The target is a short-chain dehydrogenase from Sphingomonadaceae.

Target sequence: MVAMTRQLAAEGGPHGIRVNSISPGFIRSAQTEPFIADTKVMDMISENFLIKRAGEAEEVASCAVYLASDESGYVTGADFLIDGGFTAI

Starting minibinder: QPPYYSKKIIIITTNDESIALKLLKNHGFEIEKEIESYEDLLKVIFYDYILVPVRKDGKLVKVLVLKPKPQ

Folding the sequences together gives this model.
């Protein structure tokens, strides 16, 4: 997907198309809710997070809004990790 | 490691979604559905998605959701 992001950004650039990706980490959803609700499981999952919680859908959506707006007009070919710092360590 | 799906979401930003859709079709993607909010997408099971937001007068009108065509 990151390689595809760069390829599409290169192809789309001459047409005024910007292409970016978001790589979400552990986000609250119907699928993850059972793990979040179990405090012992959640403590284990978040052990290596810098922000010790699940992310919320709105926190990912805010990045999508920024990338969809003119405010990100110089941003293309980039990948945005939204993972509570998990990959930083 | 973590017991969750880790997916990538591609955001394709353009003032003319028709050009973007042509490009995506050439890469083997097709429109699966339309949604009105990014939150709705993130609250369900994800596949690798491509999102083409459609805005009018600075407001989100809809988001076109694309995925690879089945082989």
């Amino acid at each position: 997907m990151v390689a595809m992001t760069r390829q599409l950004a290169a192809e789309g650039g001459p047409h005024g198309i910007r292409v970016n990706s978001i790589s979400p980490g552990f986000i609250r959803s119907a699928q993850t809710e059972p793990f979040i609700a179990d405090t012992k499981v959640m403590d284990m999952i978040s052990e290596n997070f810098l922000i010790k919680r699940a992310g919320e859908a709105e926190e990912v959506a805010s990045c999508a809004v920024y990338l969809a707006s003119d405010e990100s007009g110089y941003v293309t070919g980039a990948d945005f990790l939204i993972d509570g710092g998990f990959t930083a360590i | 490691q973590p017991p969750y799906y880790s997916k990538k979401i591609i955001i394709i930003t353009t003032n003319d979604e028709s050009i973007a859709l042509k490009l995506l079709k050439n890469h083997g993607f097709e429109i699966e559905k339309e949604i009105e909010s990014y939150e709705d997408l993130l609250k369900v099971i994800f596949y690798d998605y491509i999102l083409v937001p459609v805005r009018k007068d600075g407001k989100l009108v809809k988001v076109l959701v694309l995925k690879p065509k089945p082989q």

All structures and binding effects below are model predictions, so experiments could show something different.

## Round 1

Given K7->Q, I11->M, Y38->G and D48->E, the model expects essentially unaltered binding, so the starting design remains the template, the best design so far. In the binder's first strand, M11 keeps the backbone hydrogen bond to target N20 and trades contact with L67 for A64. G38 gives up the tyrosine's contacts with target A61, A64 and V65, which suggests they are dispensable.

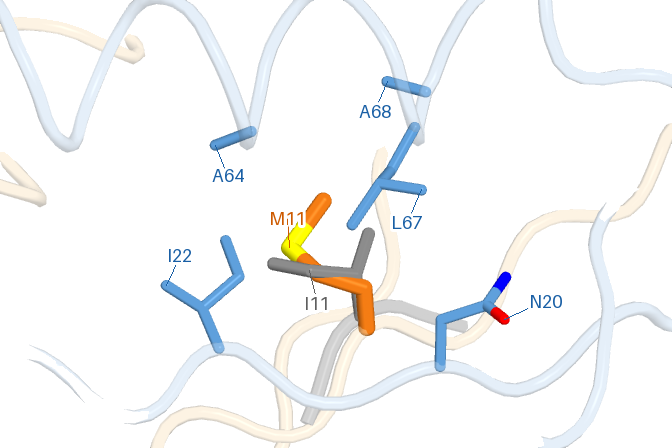
I11->M near target N20, I22, A64, L67 and A68, with the old side chain gray, the new one orange and target residues blue. Here and below, any dashes link polar atoms that lie close in one sampled model; only those that persist from model to model count as bonds in the text.

## Round 2

The binder carrying T13->I and Y49->E is predicted to underperform the template by a wide margin. Isoleucine keeps the backbone pairing with target R18 but cannot make threonine's hydrogen bond to the L67 backbone, and rests against that residue instead. Binder position 49 has no lasting target contact either way, so crowding at 13 is a plausible cause, though an effect of E49 on the fold remains possible.

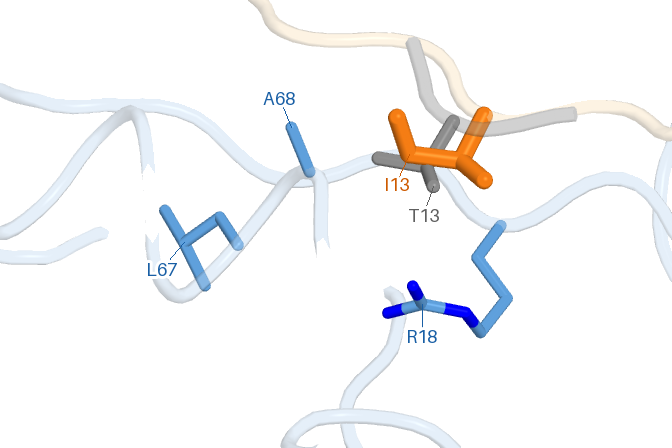
T13->I with target R18, L67 and A68.

## Round 3

The predicted affinity conferred by I12->V and R55->M exceeds that of the template, and both substitutions carry forward. V12 meets target V19 as isoleucine did, while M55 loses a faint contact with A68. Elsewhere, binder I9, L24 and L41 gain contacts with target P24, L8 and A61, respectively. The smaller strand residue may let the binder settle closer, but the two substitutions cannot be separated.

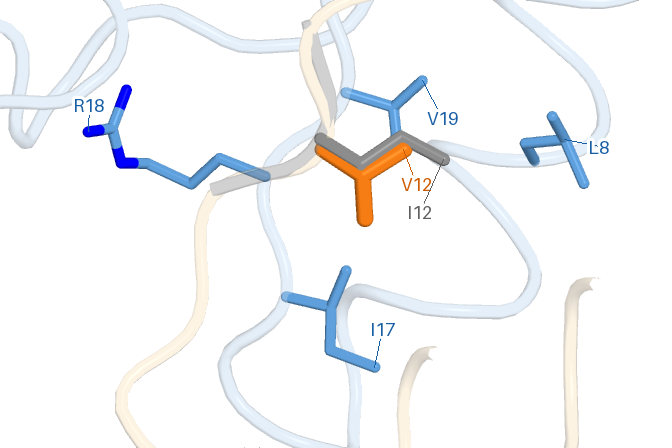
I12->V with target L8, I17, R18 and V19.

## Round 4

The binder bearing K7->Q, I9->W, L23->V and Y38->H is modelled to stick far worse than the template. W9 keeps its backbone bond to target I22, but its large ring leaves P24 for I22 and A64. In the binder's first helix, the shorter V23 no longer reaches target L8, and in the second, H38 only grazes A61. Disrupted hydrophobic packing at several sites probably adds up.

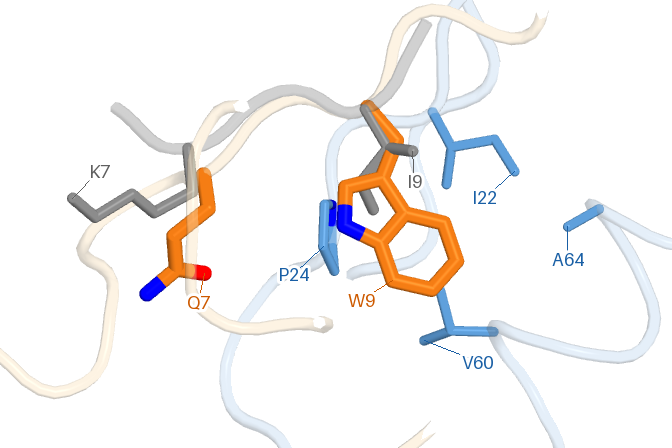
I9->W and K7->Q with target I22, P24, V60 and A64.

## Round 5

Here Y5->R and I11->F sharply lower predicted binding. In the binder's N-terminal loop, R5 loses the tyrosine's contact with target G25. F11 shifts from target I22 toward A68, while binder L41, L42 and I45 each lose a contact. The ring may be wedging the second helix out of place, although the loop change could matter as much.

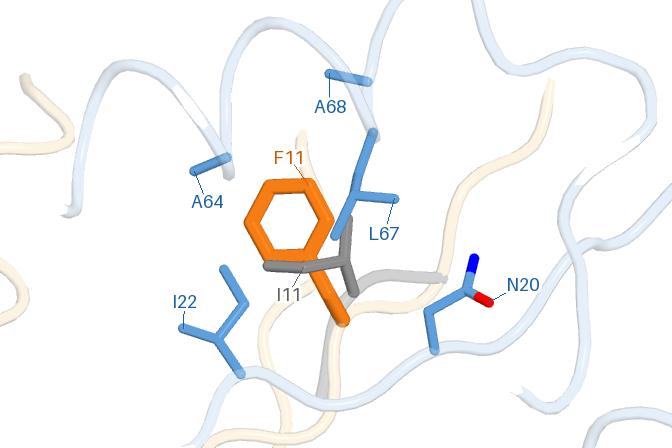
I11->F with target N20, I22, A64, L67 and A68.

## Round 6

Put simply, Y5->F, T14->M, L42->V and F46->Y make the binder stick less tightly in the model. F5 adds contacts with target F26, F49 and F86, and M14 settles against G16 and I17. However, V42 loses target E58, and Y46 loses I27 and A57. Those losses along the binder's second helix may outweigh the gains.

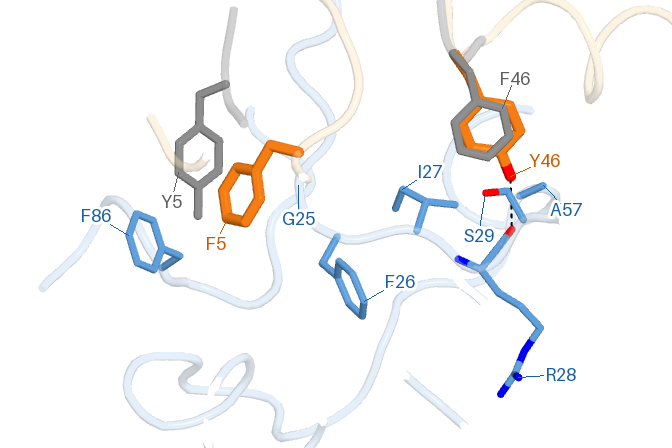
Y5->F and F46->Y with target G25, F26, I27, R28, S29, A57 and F86, the old binder laid onto the new pose.

## Round 7

Given Y5->F, I11->V, T13->V and P53->F, the model expects improved binding, and all four enter the template. F5 again joins target F26, F49 and F86, a greasy cluster that should suit a ring without a hydroxyl. Next door, binder S6 gains a backbone hydrogen bond to target G25.

V11 keeps isoleucine's contacts with less bulk, and F53 covers target A68 as proline did. V13 gives up the hydrogen bond to target L67, so losing that bond is unlikely to explain round 2 alone. No single substitution can take the credit, especially as F5 also appeared in the weaker round 6 design.

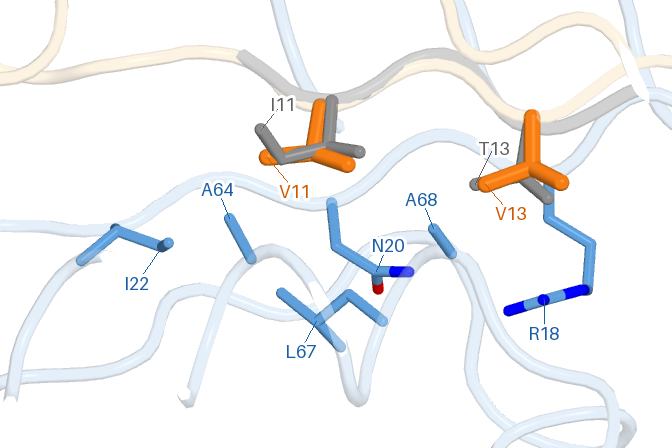
I11->V and T13->V with target R18, N20, I22, A64, L67 and A68.

## Round 8

With P3->E, S6->F, V12->Y and I45->W, the binder is predicted to underperform the template. F6 adds target I27 and S29, and Y12 reaches I17, but W45 loses A57 and E3 loses a light touch on F26. Binder V13 and L23 also shed contacts, so the three large rings may be displacing a well-seated interface.

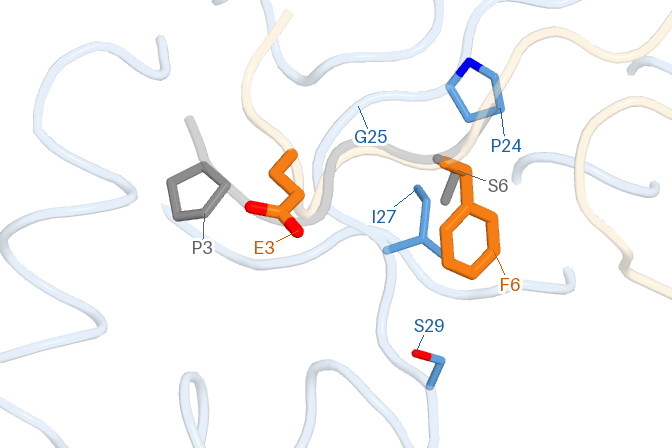
S6->F and P3->E with target P24, G25, I27 and S29.

## Round 9

The computed affinity conferred by K8->R and I10->R roughly equals that of the template, which is kept. R8 preserves lysine's hydrogen bond to target S23 and salt bridge with D79. R10 still lies along target M4 and adds hydrogen bonds to T5 and the M1 backbone. These bring no net gain, perhaps because burying a charged group has its own cost.

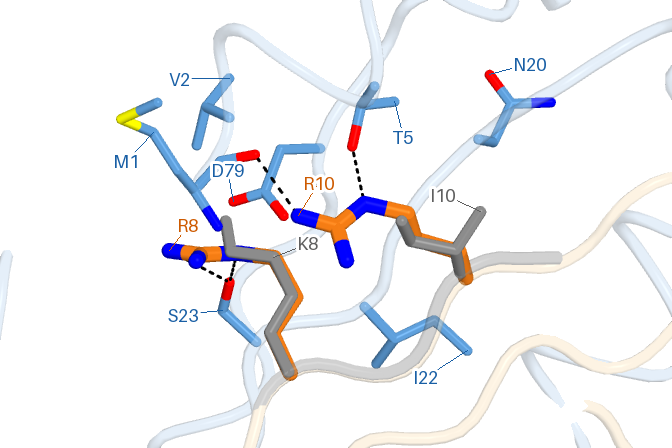
K8->R and I10->R with target M1, V2, T5, N20, I22, S23 and D79.

## Round 10

The binder bearing Q1->P, Y4->F, K8->R and F46->L is expected to stick about as well as the template, and is not adopted. P1 loses a marginal contact with target F86, F4 swaps T32 for F26, and L46 keeps I27 while trading S29 and A57 for V60. R8 holds target S23 but not D79, suggesting that the salt bridge is optional.

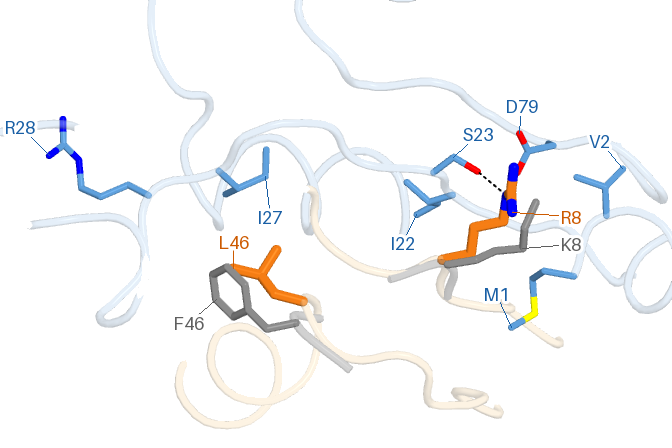
K8->R and F46->L with target M1, V2, I22, S23, I27, R28 and D79.

## Round 11

Here V11->T and M55->W keep predicted binding about steady, leaving the template unchanged. T11 gives up nonpolar contacts with target I22, A64 and L67 but adds a hydrogen bond to the N20 backbone. W55 bonds to the backbone of target A68. The new polar interactions may offset the lost packing.

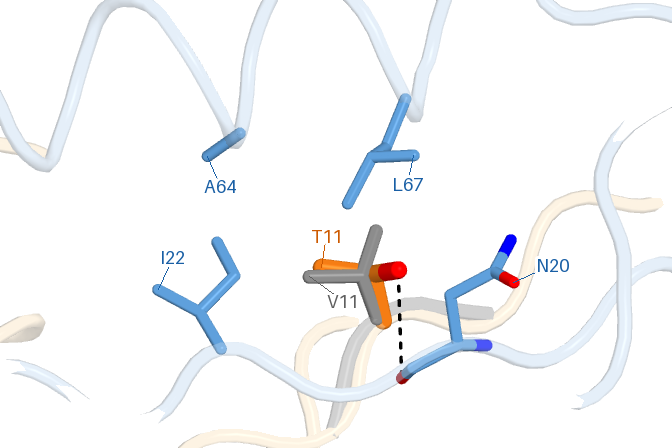
V11->T with target N20, I22, A64 and L67.

## Round 12

Put simply, K8->R and L24->M leave the binder sticking much as before in the model, so the template stands. R8 keeps lysine's partners and adds target M1, while M24 covers L8 just as leucine does. Both swaps conserve the chemistry, which fits the flat result.

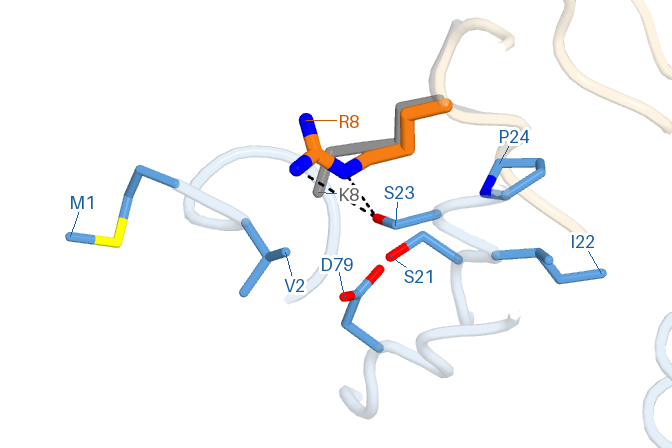
K8->R with target M1, V2, S21, I22, S23, P24 and D79.

## Round 13

Given I10->R and F46->L, the model expects little change in binding, and neither is kept. R10 again lies against target M4 and bonds to T5, while L46 again meets I27 and V60. Each has now appeared in two neutral combinations, so both look tolerated.

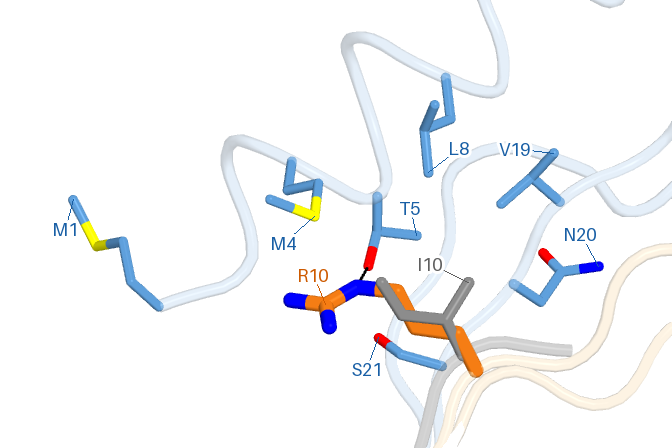
I10->R with target M1, M4, T5, L8, V19, N20 and S21.

## Round 14

The binder carrying I19->Y and H27->R roughly matches the template in predicted binding and does not replace it. In the first helix, Y19 adds a hydrogen bond to target H15, and R27 turns histidine's hydrogen bond with E11 into a salt bridge. Binder K8 meanwhile loses its bridge to target D79, so gains and losses may cancel.

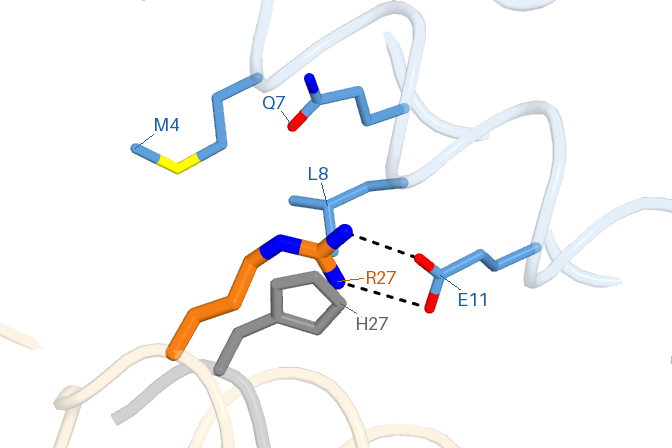
H27->R with target M4, Q7, L8 and E11.

## Round 15

The predicted affinity conferred by H27->E and F29->W is about equal to the template's, so nothing carries forward. E27 bonds to target Q7 but puts a negative charge beside E11, while W29 covers M4 as phenylalanine does. With either charge tolerated at binder position 27, pairing with target E11 seems to matter little.

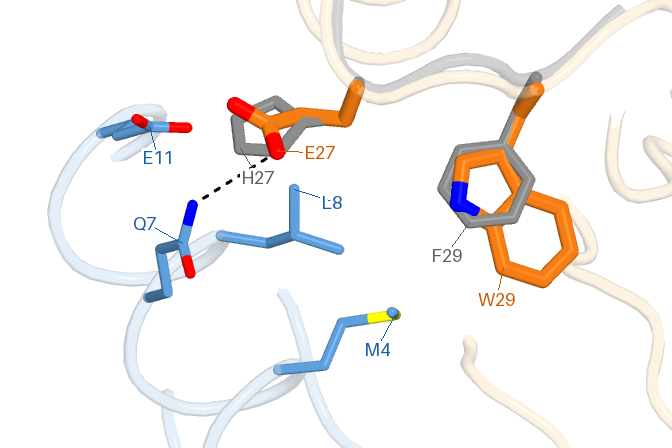
H27->E and F29->W with target M4, Q7, L8 and E11.

## Round 16

The binder bearing I9->K, V11->L, V12->M and L41->M is modelled to stick worse than the template. The backbone bonds survive, but K9 loses target P24, L11 loses L67, M12 extends to I17, and M41 only brushes A61. Three β-branched residues, which favor strand geometry, disappear together, and that may compound the poorer packing.

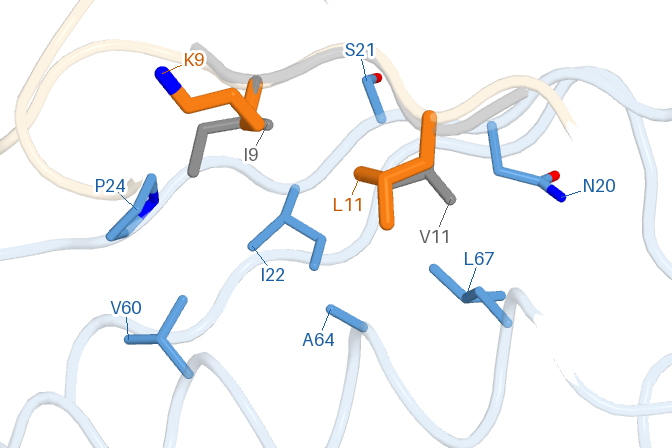
V11->L and I9->K with target N20, S21, I22, P24, V60, A64 and L67.

## Round 17

Here I9->V, V12->L, V13->I and I45->T lower predicted binding. V9 falls short of target P24, L12 reaches I17, and T45 trades A57 for A61. I13 presses against target L67, as in round 2. Both designs that introduce this isoleucine fare worse, hinting that there is little room for the extra carbon.

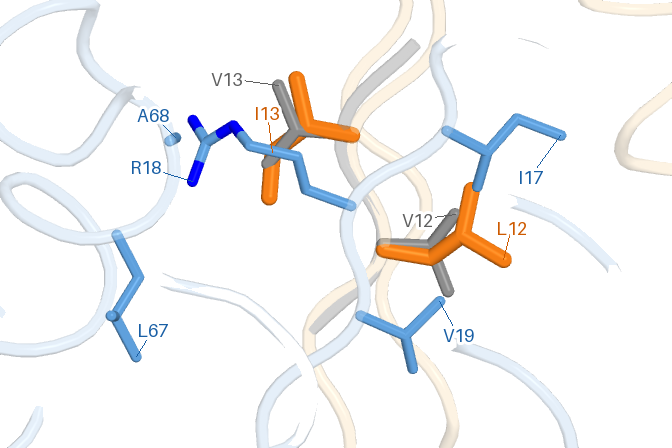
V13->I and V12->L with target I17, R18, V19, L67 and A68.

## Round 18

Put simply, F5->M and L24->Y loosen the binder's predicted grip. M5 keeps target G25 and F86 but loses F26 and F49, consistent with that cluster preferring a ring. Y24 still meets target L8, yet neighboring binder L23 loses L8 and E11, so either substitution could be responsible.

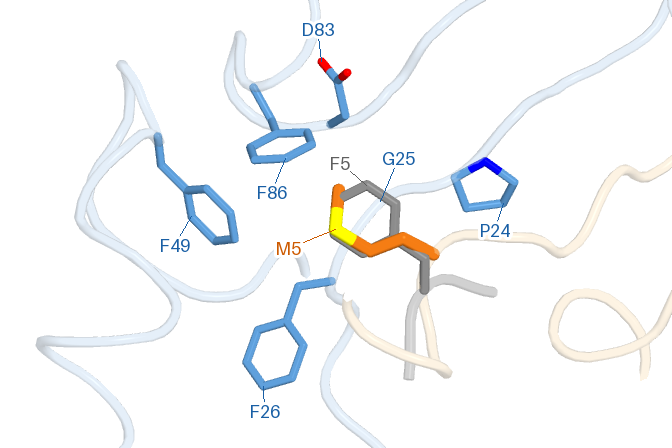
F5->M with target P24, G25, F26, F49, D83 and F86.

## Round 19

Given H27->Q and F53->L, the model expects greatly diminished binding. Q27 only skims target Q7, L8 and E11, while L53 still touches A68. Binder V13 and L41 also lose side-chain contacts with target R18 and A61. Since position 27 tolerates arginine and glutamate, F53 may be helping to support the interface, but the contacts do not fully explain so large a drop.

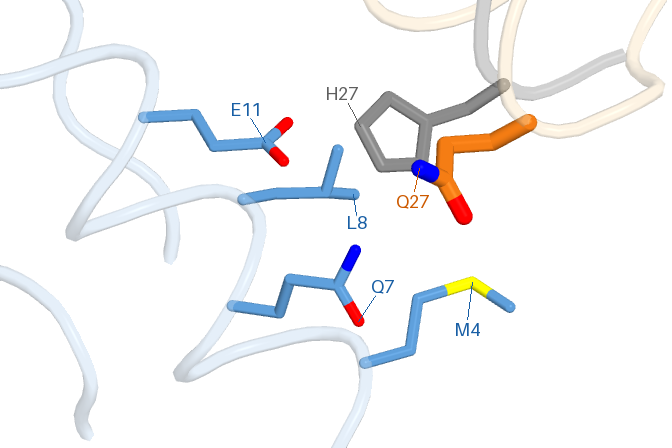
H27->Q with target M4, Q7, L8 and E11.

## What this target wants

The best design is the round 7 template, predicted to bind far better than the start. It carries Y5->F, I11->V, I12->V, T13->V, P53->F and R55->M.

Final sequence: QPPYFSKKIIVVVTNDESIALKLLKNHGFEIEKEIESYEDLLKVIFYDYILVFVMKDGKLVKVLVLKPKPQ

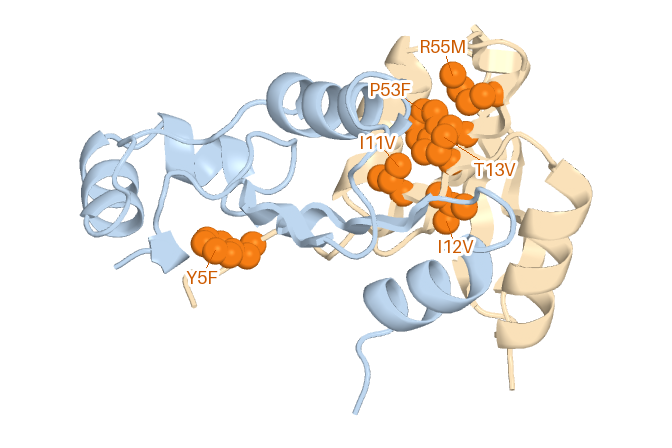
The final complex, with the target pale blue, the binder pale orange and side chains that differ from the start as orange spheres.

The predictions favor a binder strand whose positions 9, 11 and 13 pair through the backbone with target I22, N20 and R18. Its side chains are best kept β-branched: isoleucine at 9, against target P24, and valine at 11 through 13. Position 11 also accepts threonine or methionine in the combinations tried.

Around that strand, the model favors phenylalanine at binder position 5, among target F26, F49 and F86, and at 53, over A68. Hydrophobic residues at binder 23, 24 and 29 cover target L8 and M4, while those at 41, 42, 45 and 46 cover the surface from I27 to the A57–A61 stretch. Lysine or arginine suits binder position 8, and positions 10 and 27 tolerate charge, though extra polar bonds bring no clear predicted gain.

The main things to avoid are large rings at binder 9, 11 or 12, anything larger than valine at 12 or 13, and removal of the rings at 5 and 53. Each appears in designs with weaker predicted binding, although always alongside other substitutions.